Engineer: The target is an ant venom allergen Sol i 2/4 domain-containing protein from Formicinae.

Target sequence, possibly a single domain: MKNLLLVACLLTISFASDPAKVKKFYDSIDTCVQELHTPGVPKKSPLNIEQYTPDIVLCSLHKHDMIDEQGLIIKEKLFENFDNIISDETKLRQAKEIISMCIEQAYQSPVSNYEKTMAVINCGTRVIDLFEKPQ

Starting nanobody: QVQLQESGGGLVQAGGSLRLSCAGSGRTGSIFFMAWFRQAPGKEREFVSSIFGGNGFTVYRDSVKGRFTIARDNAANAVYLQMNSLKPEDTAVYYCAAILYNPYGAYWGQGTQVTVSS

Structure prediction before any mutation:
Amino acid sequence: MKNLLLVACLLTISFASDPAKVKKFYDSIDTCVQELHTPGVPKKSPLNIEQYTPDIVLCSLHKHDMIDEQGLIIKEKLFENFDNIISDETKLRQAKEIISMCIEQAYQSPVSNYEKTMAVINCGTRVIDLFEKPQ
Amino acid sequence: QVQLQESGGGLVQAGGSLRLSCAGSGRTGSIFFMAWFRQAPGKEREFVSSIFGGNGFTVYRDSVKGRFTIARDNAANAVYLQMNSLKPEDTAVYYCAAILYNPYGAYWGQGTQVTVSS
């Protein structure tokens, strides 16, 4: 009884974001910007979400193994990543709820899995505004 | 705080029509995305329809496509769901939801009951 209560108390401690995971995310965006960059066009900034095109976001999701064999977003892996990148509990809940809404609405259309994934990306990319910023 | 309030629910015979409204109040900010969800007793909540702010792109659940129409009124800070050719399986509590910018987040109304009698 006592040991279970002590474990329960320790398990309720809030976790801060993981700076290494935050850095890993923005590094993946920078890598994807480089891989998709068109010569003769100004290079996009990995710190400016307004410049994130859907193909950059898809590239980053692939690099984190968040796209399954059928080309769909693996919600559970995305949510685990949010747990490490979003320290504010309210923002964390909001991010997960927004992505869930985006997935639910996207999966109602009789379109290819690629189009479903792109619809989720277009709907949910602004969740990145809730992420911790790199140092 | 943002608050969403649904209205327009009620009892209607199969084949009839209802128009649901959802009005936002408080710090409503820029609305990025508004949607209707529904939940029948003993069932999980399901997506019905959505509309993006700005360009007005719409999405519909397959079972309501052609019967339901979502529209927004940015001046009134509101979204509407016109429901035509209603069927008993449309009976549910209908919830309005929104995703806002600044602060970025998701918000829900309290729901409005729609009952379609056979």

Analyst: All structures and outcomes here are computed predictions, with none measured by experiment.

Engineer: Numbering each chain sequentially, what does G105W do in the binder's CDR3?

Analyst: It ranks worse than the starting design, which remains the incumbent. Tryptophan puts a large ring where glycine has no side chain, but neither design can be placed reliably on the target, so contacts cannot explain the result.

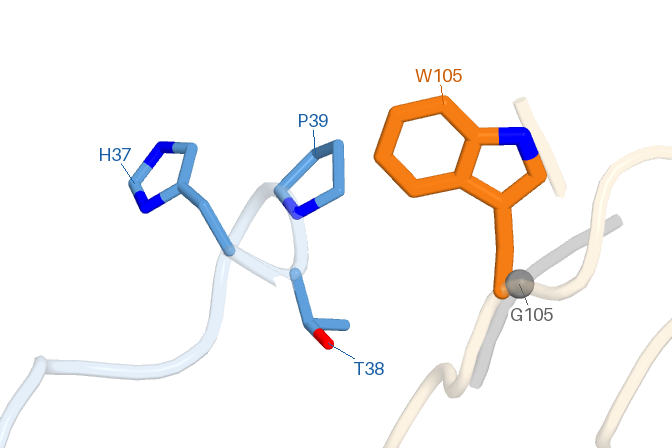
G105W near target His37, Thr38 and Pro39, with the old binder laid onto the new pose, the old side chain gray, the new one orange and target residues blue. Throughout, dashed lines are the polar contacts of just the one model drawn; the description keeps to bonds found in a majority of the models.

Engineer: What about I99T, also in CDR3?

Analyst: It is expected to hurt, so Ile99 stays. Threonine keeps isoleucine's branched shape while being smaller and more polar. The binding pose is uncertain with either residue, which leaves the cause open.

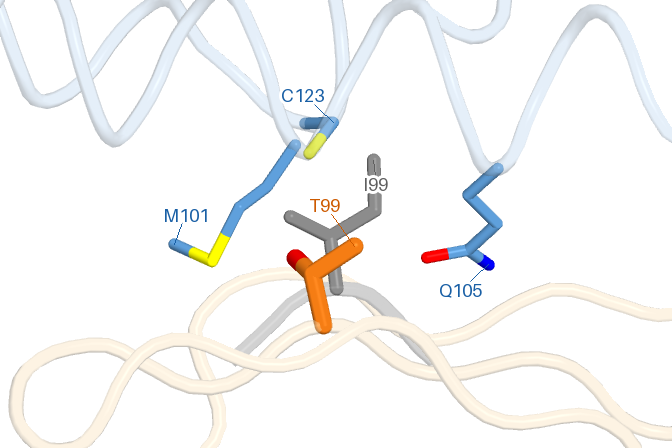
I99T near target Met101, Gln105 and Cys123, with the old binder laid onto the new pose.

Engineer: And N102D, further along that loop?

Analyst: Predicted affinity increases, and this variant becomes the incumbent. With the neutral amide replaced by a negative carboxylate, the binder now has a credible pose. Yet its Asp102 makes no consistent contact with the target, so no direct interaction accounts for the gain.

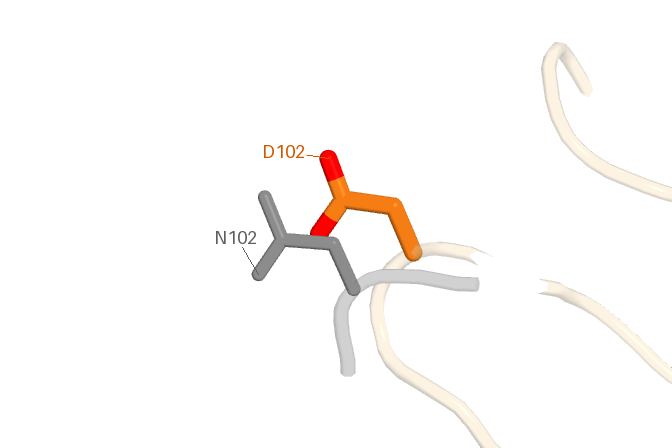
N102D, with no target residue close enough to be drawn.

Engineer: How does Y104S in CDR3 fare?

Analyst: It ranks far worse and is dropped. In the incumbent, binder Tyr104 lies against target Ile98, Arg126, Val127 and Leu130, and hydrogen-bonds to the backbone of Val127. With serine, the pose becomes uncertain again. A small polar side chain probably cannot cover this largely hydrophobic patch.

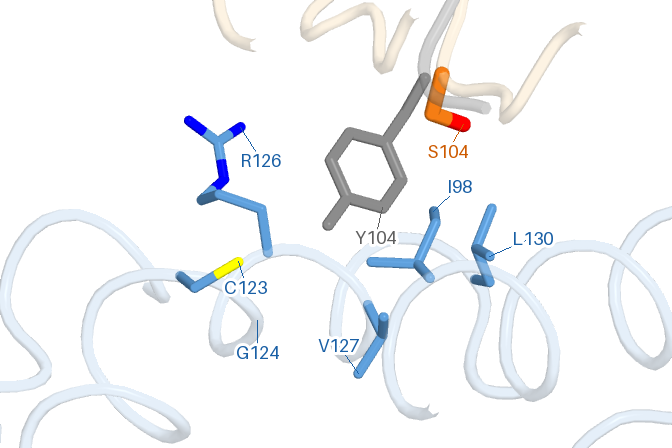
Y104S laid onto the earlier design's pose, near target Ile98, Arg126, Val127 and Leu130.

Engineer: What happens with A106V in CDR3?

Analyst: Predicted affinity decreases sharply, so the binder keeps Ala106. That alanine rests on target Ile98, and its backbone hydrogen-bonds to target Gln94. Valine's extra methyl groups may crowd the spot, though the variant has no dependable pose in which to check.

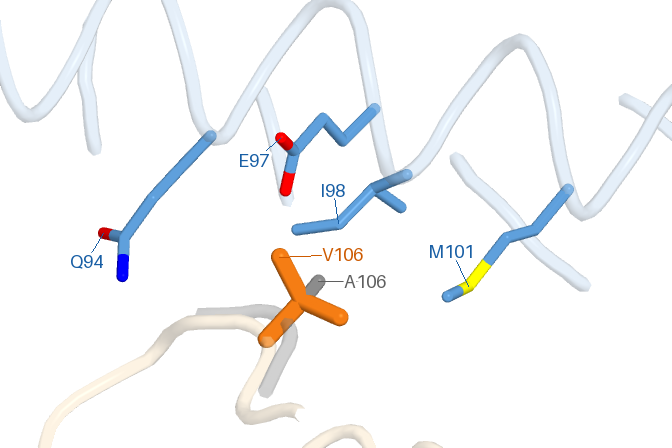
A106V beside target Gln94, Glu97, Ile98 and Met101.

Engineer: Back at binder position 104, what does Y104V do?

Analyst: It is expected to help greatly, and it joins N102D in the incumbent. Valine sits against target Arg126, Asp129 and Leu130, giving up tyrosine's contacts with Ile98 and Val127, including the hydrogen bond. The backbone bond from binder Ala106 to target Gln94 goes too.

The lost bonds would not suggest a gain. My inference is that a compact hydrophobic group fits against the target's leucine and the aliphatic stem of its arginine more comfortably than a long aromatic one, while serine offers too little nonpolar surface.

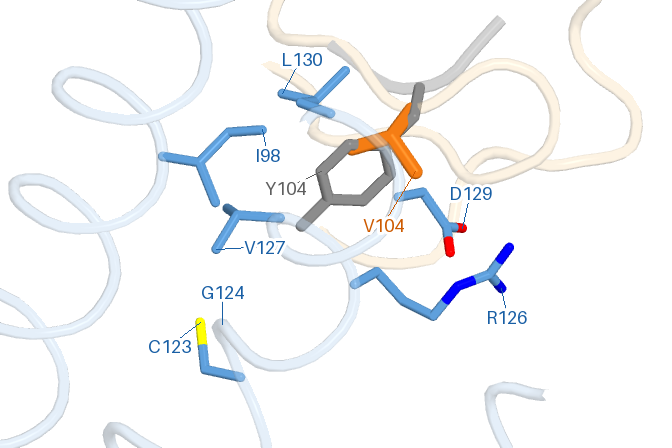
Y104V among target Ile98, Arg126, Val127, Asp129 and Leu130.

Engineer: What about A97R, at the base of CDR3?

Analyst: This variant ranks far worse, and the incumbent stands. Binder Ala97 only grazes target Met101. Arginine lies against target Gln105 and hydrogen-bonds to it, but the nanobody adopts a different pose. The long, charged side chain may not fit the earlier arrangement, and a new hydrogen bond need not repay such a shift.

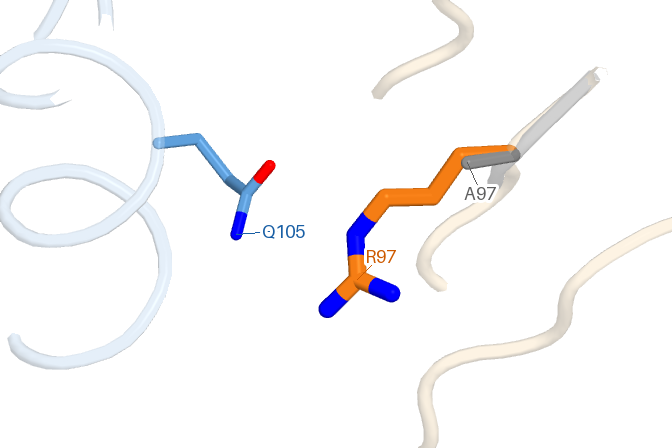
A97R near target Gln105, with the old binder laid onto the new pose.

Engineer: And F57R, in CDR2?

Analyst: It ranks better and is carried forward with N102D and Y104V. Binder Phe57 has no lasting contact with the target, whereas arginine brushes target Gln105 and Ser109. Elsewhere, binder Phe33 gains packing against target Met101. A flexible, hydrophilic side chain plausibly suits this polar edge better than an unused aromatic ring, although its contacts are so light that the benefit may be indirect.

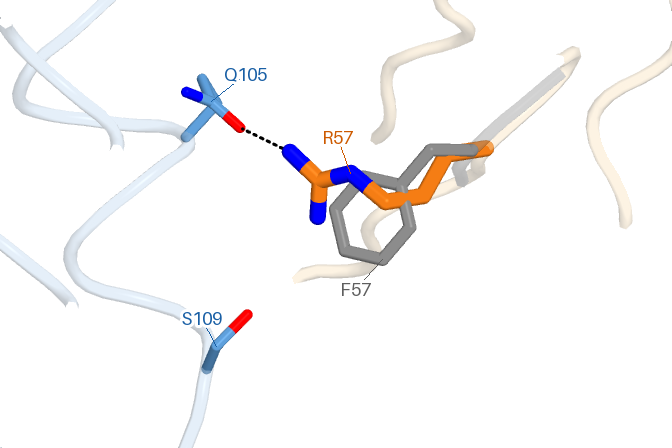
F57R beside target Gln105 and Ser109.

Engineer: How does Y107E, at the end of CDR3, compare?

Analyst: Predicted affinity decreases, so Tyr107 is retained. The binder's tyrosine just reaches target Gln94, while glutamate finds no stable partner, and neighboring binder Ala106 loses its packing against target Ile98. The ring may help position the loop despite touching so little of the target.

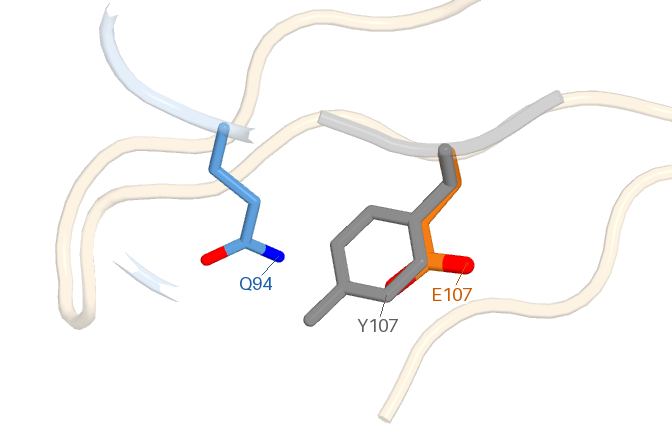
Y107E near target Gln94.

Engineer: What does G105I do in CDR3?

Analyst: It is expected to hurt badly and is not kept. Glycine and isoleucine both skim target Gln94 and Ile98, so the differences lie elsewhere. Binder Arg45 gains a salt bridge to target Glu104, binder Ala106 a backbone hydrogen bond to target Gln94, and binder Trp108 packing against target Glu97.

In exchange, binder Phe33 leaves target Met101, binder Val59 leaves target Gln108, and a salt bridge that the incumbent now makes between its Asp102 and target Arg126 breaks. A branched residue may reshape the loop, trading valuable contacts for poorer ones.

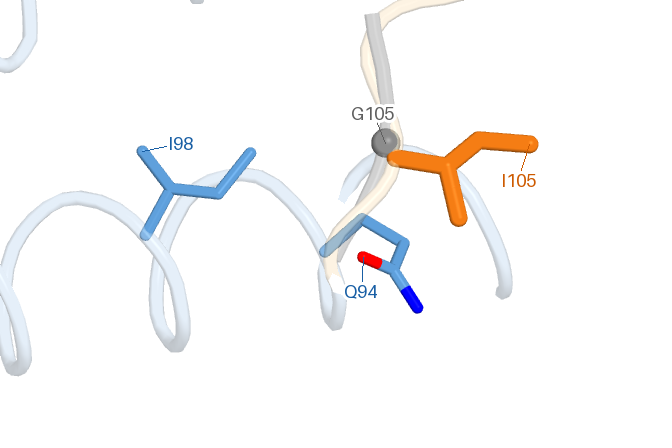
G105I beside target Gln94 and Ile98.

Engineer: And F33I, in CDR1?

Analyst: Predicted affinity decreases steeply, and Phe33 stays. The binder's ring presses against target Met101 and Gln105, while isoleucine makes only glancing contact with target Gln105 and Cys123. Binder Ser50 gains a hydrogen bond to that glutamine, but the salt bridge from binder Asp102 to target Arg126 is lost. Both side chains are hydrophobic, so the ring's reach and flat face probably matter.

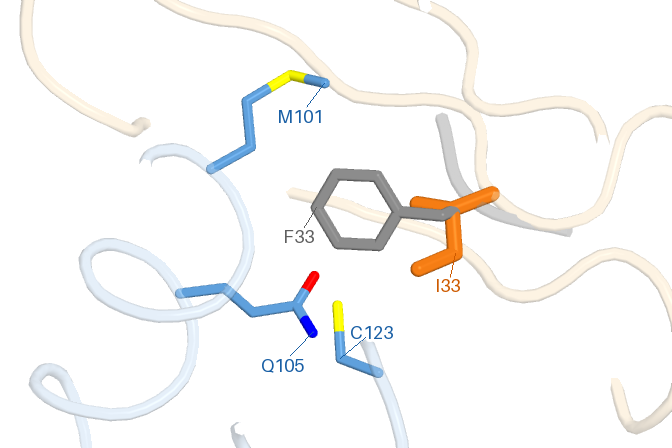
F33I near target Met101, Gln105 and Cys123.

Engineer: What does A106V do now that the incumbent includes Y104V and F57R?

Analyst: It ranks worse on this background too, and alanine remains. Valine extends the packing from target Ile98 to Gln94, Glu97 and Met101 as well, and binder Ala97 also settles against that methionine. These added contacts do not explain the decline. Crowding would fit both results for this mutation, since touching more residues need not mean fitting them well.

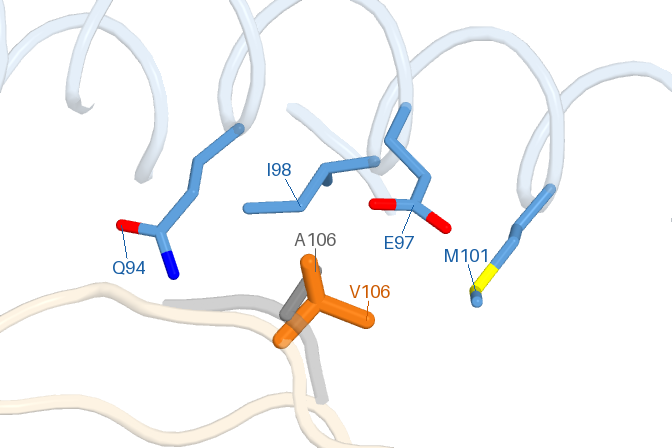
A106V among target Gln94, Glu97, Ile98 and Met101.

Engineer: How about F52D, in CDR2?

Analyst: That mutation is expected to hurt and is set aside. Binder Phe52 leans on target Gln105, whereas aspartate holds no steady contact. Binder Phe33 also loses its packing against target Met101 and Gln105, as does binder Ala106 against target Ile98. A new hydrogen bond from binder Ser50 to target Gln105 apparently fails to compensate. The two phenylalanines may work together as one aromatic surface, which a small charged residue would disrupt.

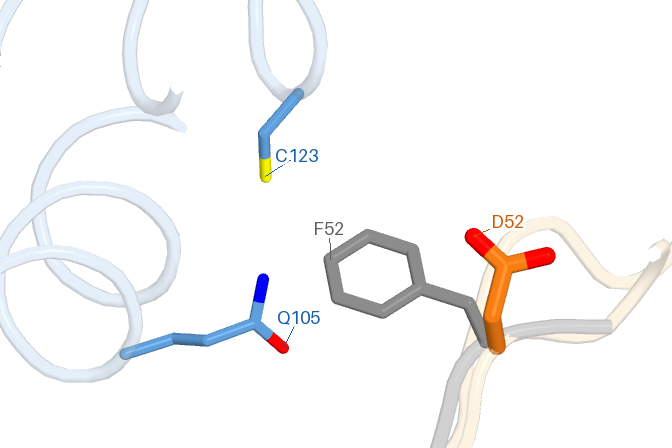
F52D near target Gln105 and Cys123.

Engineer: What comes of Y101N in CDR3?

Analyst: The variant ranks worse, leaving the incumbent unchanged. Binder Tyr101 lies against target Arg126, which the shorter asparagine scarcely reaches. Aromatic rings offer arginine a broad surface to rest on, and losing that is the likely cost.

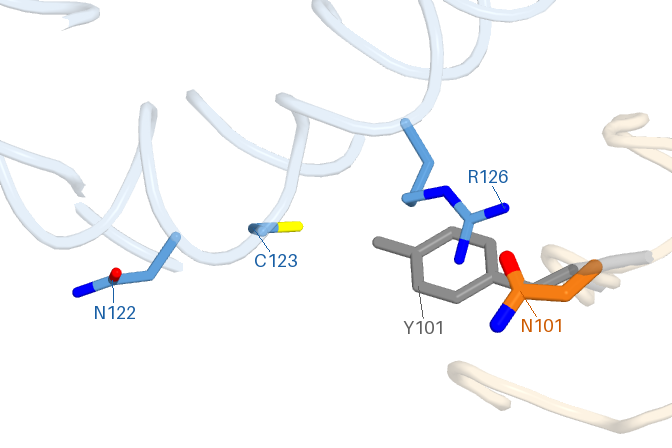
Y101N beside target Asn122, Cys123 and Arg126.

Engineer: And G105S, in the same loop?

Analyst: Predicted affinity decreases, so the binder keeps Gly105. Serine brushes target Gln94 and Ile98 as glycine does, but binder Phe32 loses its packing against target Cys123, and binder Asp102 its salt bridge to target Arg126. With tryptophan, isoleucine and even serine all ranking below glycine, the loop may need glycine's backbone freedom or its lack of bulk.

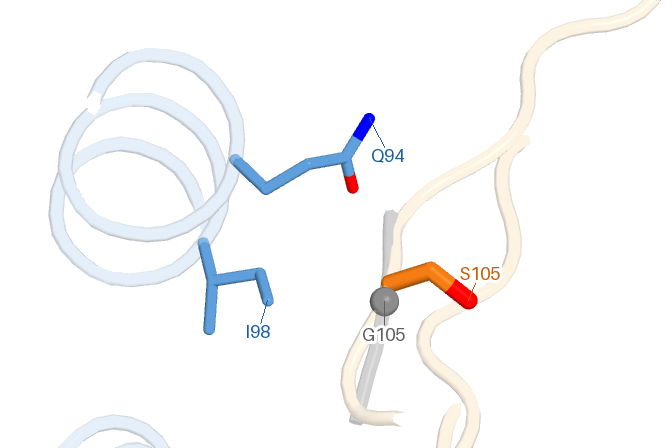
G105S beside target Gln94 and Ile98.

Engineer: Which design is best overall?

Analyst: N102D+Y104V+F57R, which ranks far better than the start and has a confidently predicted interface.

Its sequence is: QVQLQESGGGLVQAGGSLRLSCAGSGRTGSIFFMAWFRQAPGKEREFVSSIFGGNGRTVYRDSVKGRFTIARDNAANAVYLQMNSLKPEDTAVYYCAAILYDPVGAYWGQGTQVTVSS

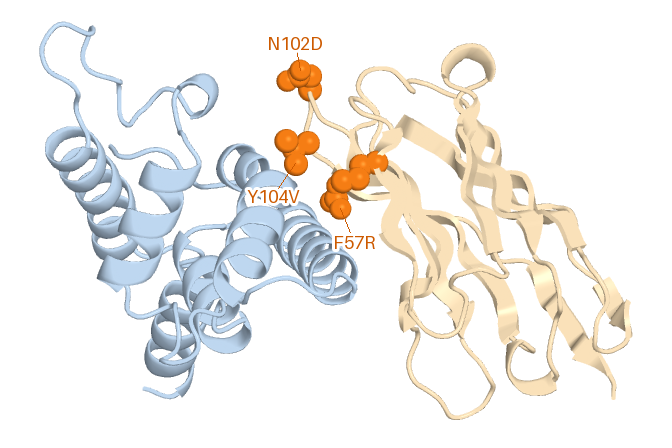
The whole final complex, with the target pale blue, the binder pale orange and the side chains of N102D+Y104V+F57R as orange spheres.

Engineer: What does this target want from a binder?

Analyst: The predictions favor aromatic and hydrophobic side chains along the target's helical stretch from Glu97 to Gln108. Binder Phe33, Phe37, Ile99 and Trp108 gather around target Met101, while binder Phe33, Phe47, Phe52 and Val59 cover target Gln105. The framework adds hydrogen bonds from Trp108 to target Glu97 and from the Phe47 backbone to target Glu104, though no variant tests those positions.

Around target Arg126, they favor a binder with an aromatic ring at 101, a carboxylate at 102 and a compact hydrophobic residue at 104 that also reaches target Leu130. Nearby, binder Phe32 covers target Cys123. At the polar edge, arginine is preferred to phenylalanine at binder position 57.

They also favor keeping binder Ala97, Gly105 and Ala106 small. They disfavor serine at binder position 104, the tested replacements of the rings at 33, 52, 101 and 107, and contacts gained at the expense of Phe33's packing or Asp102's salt bridge.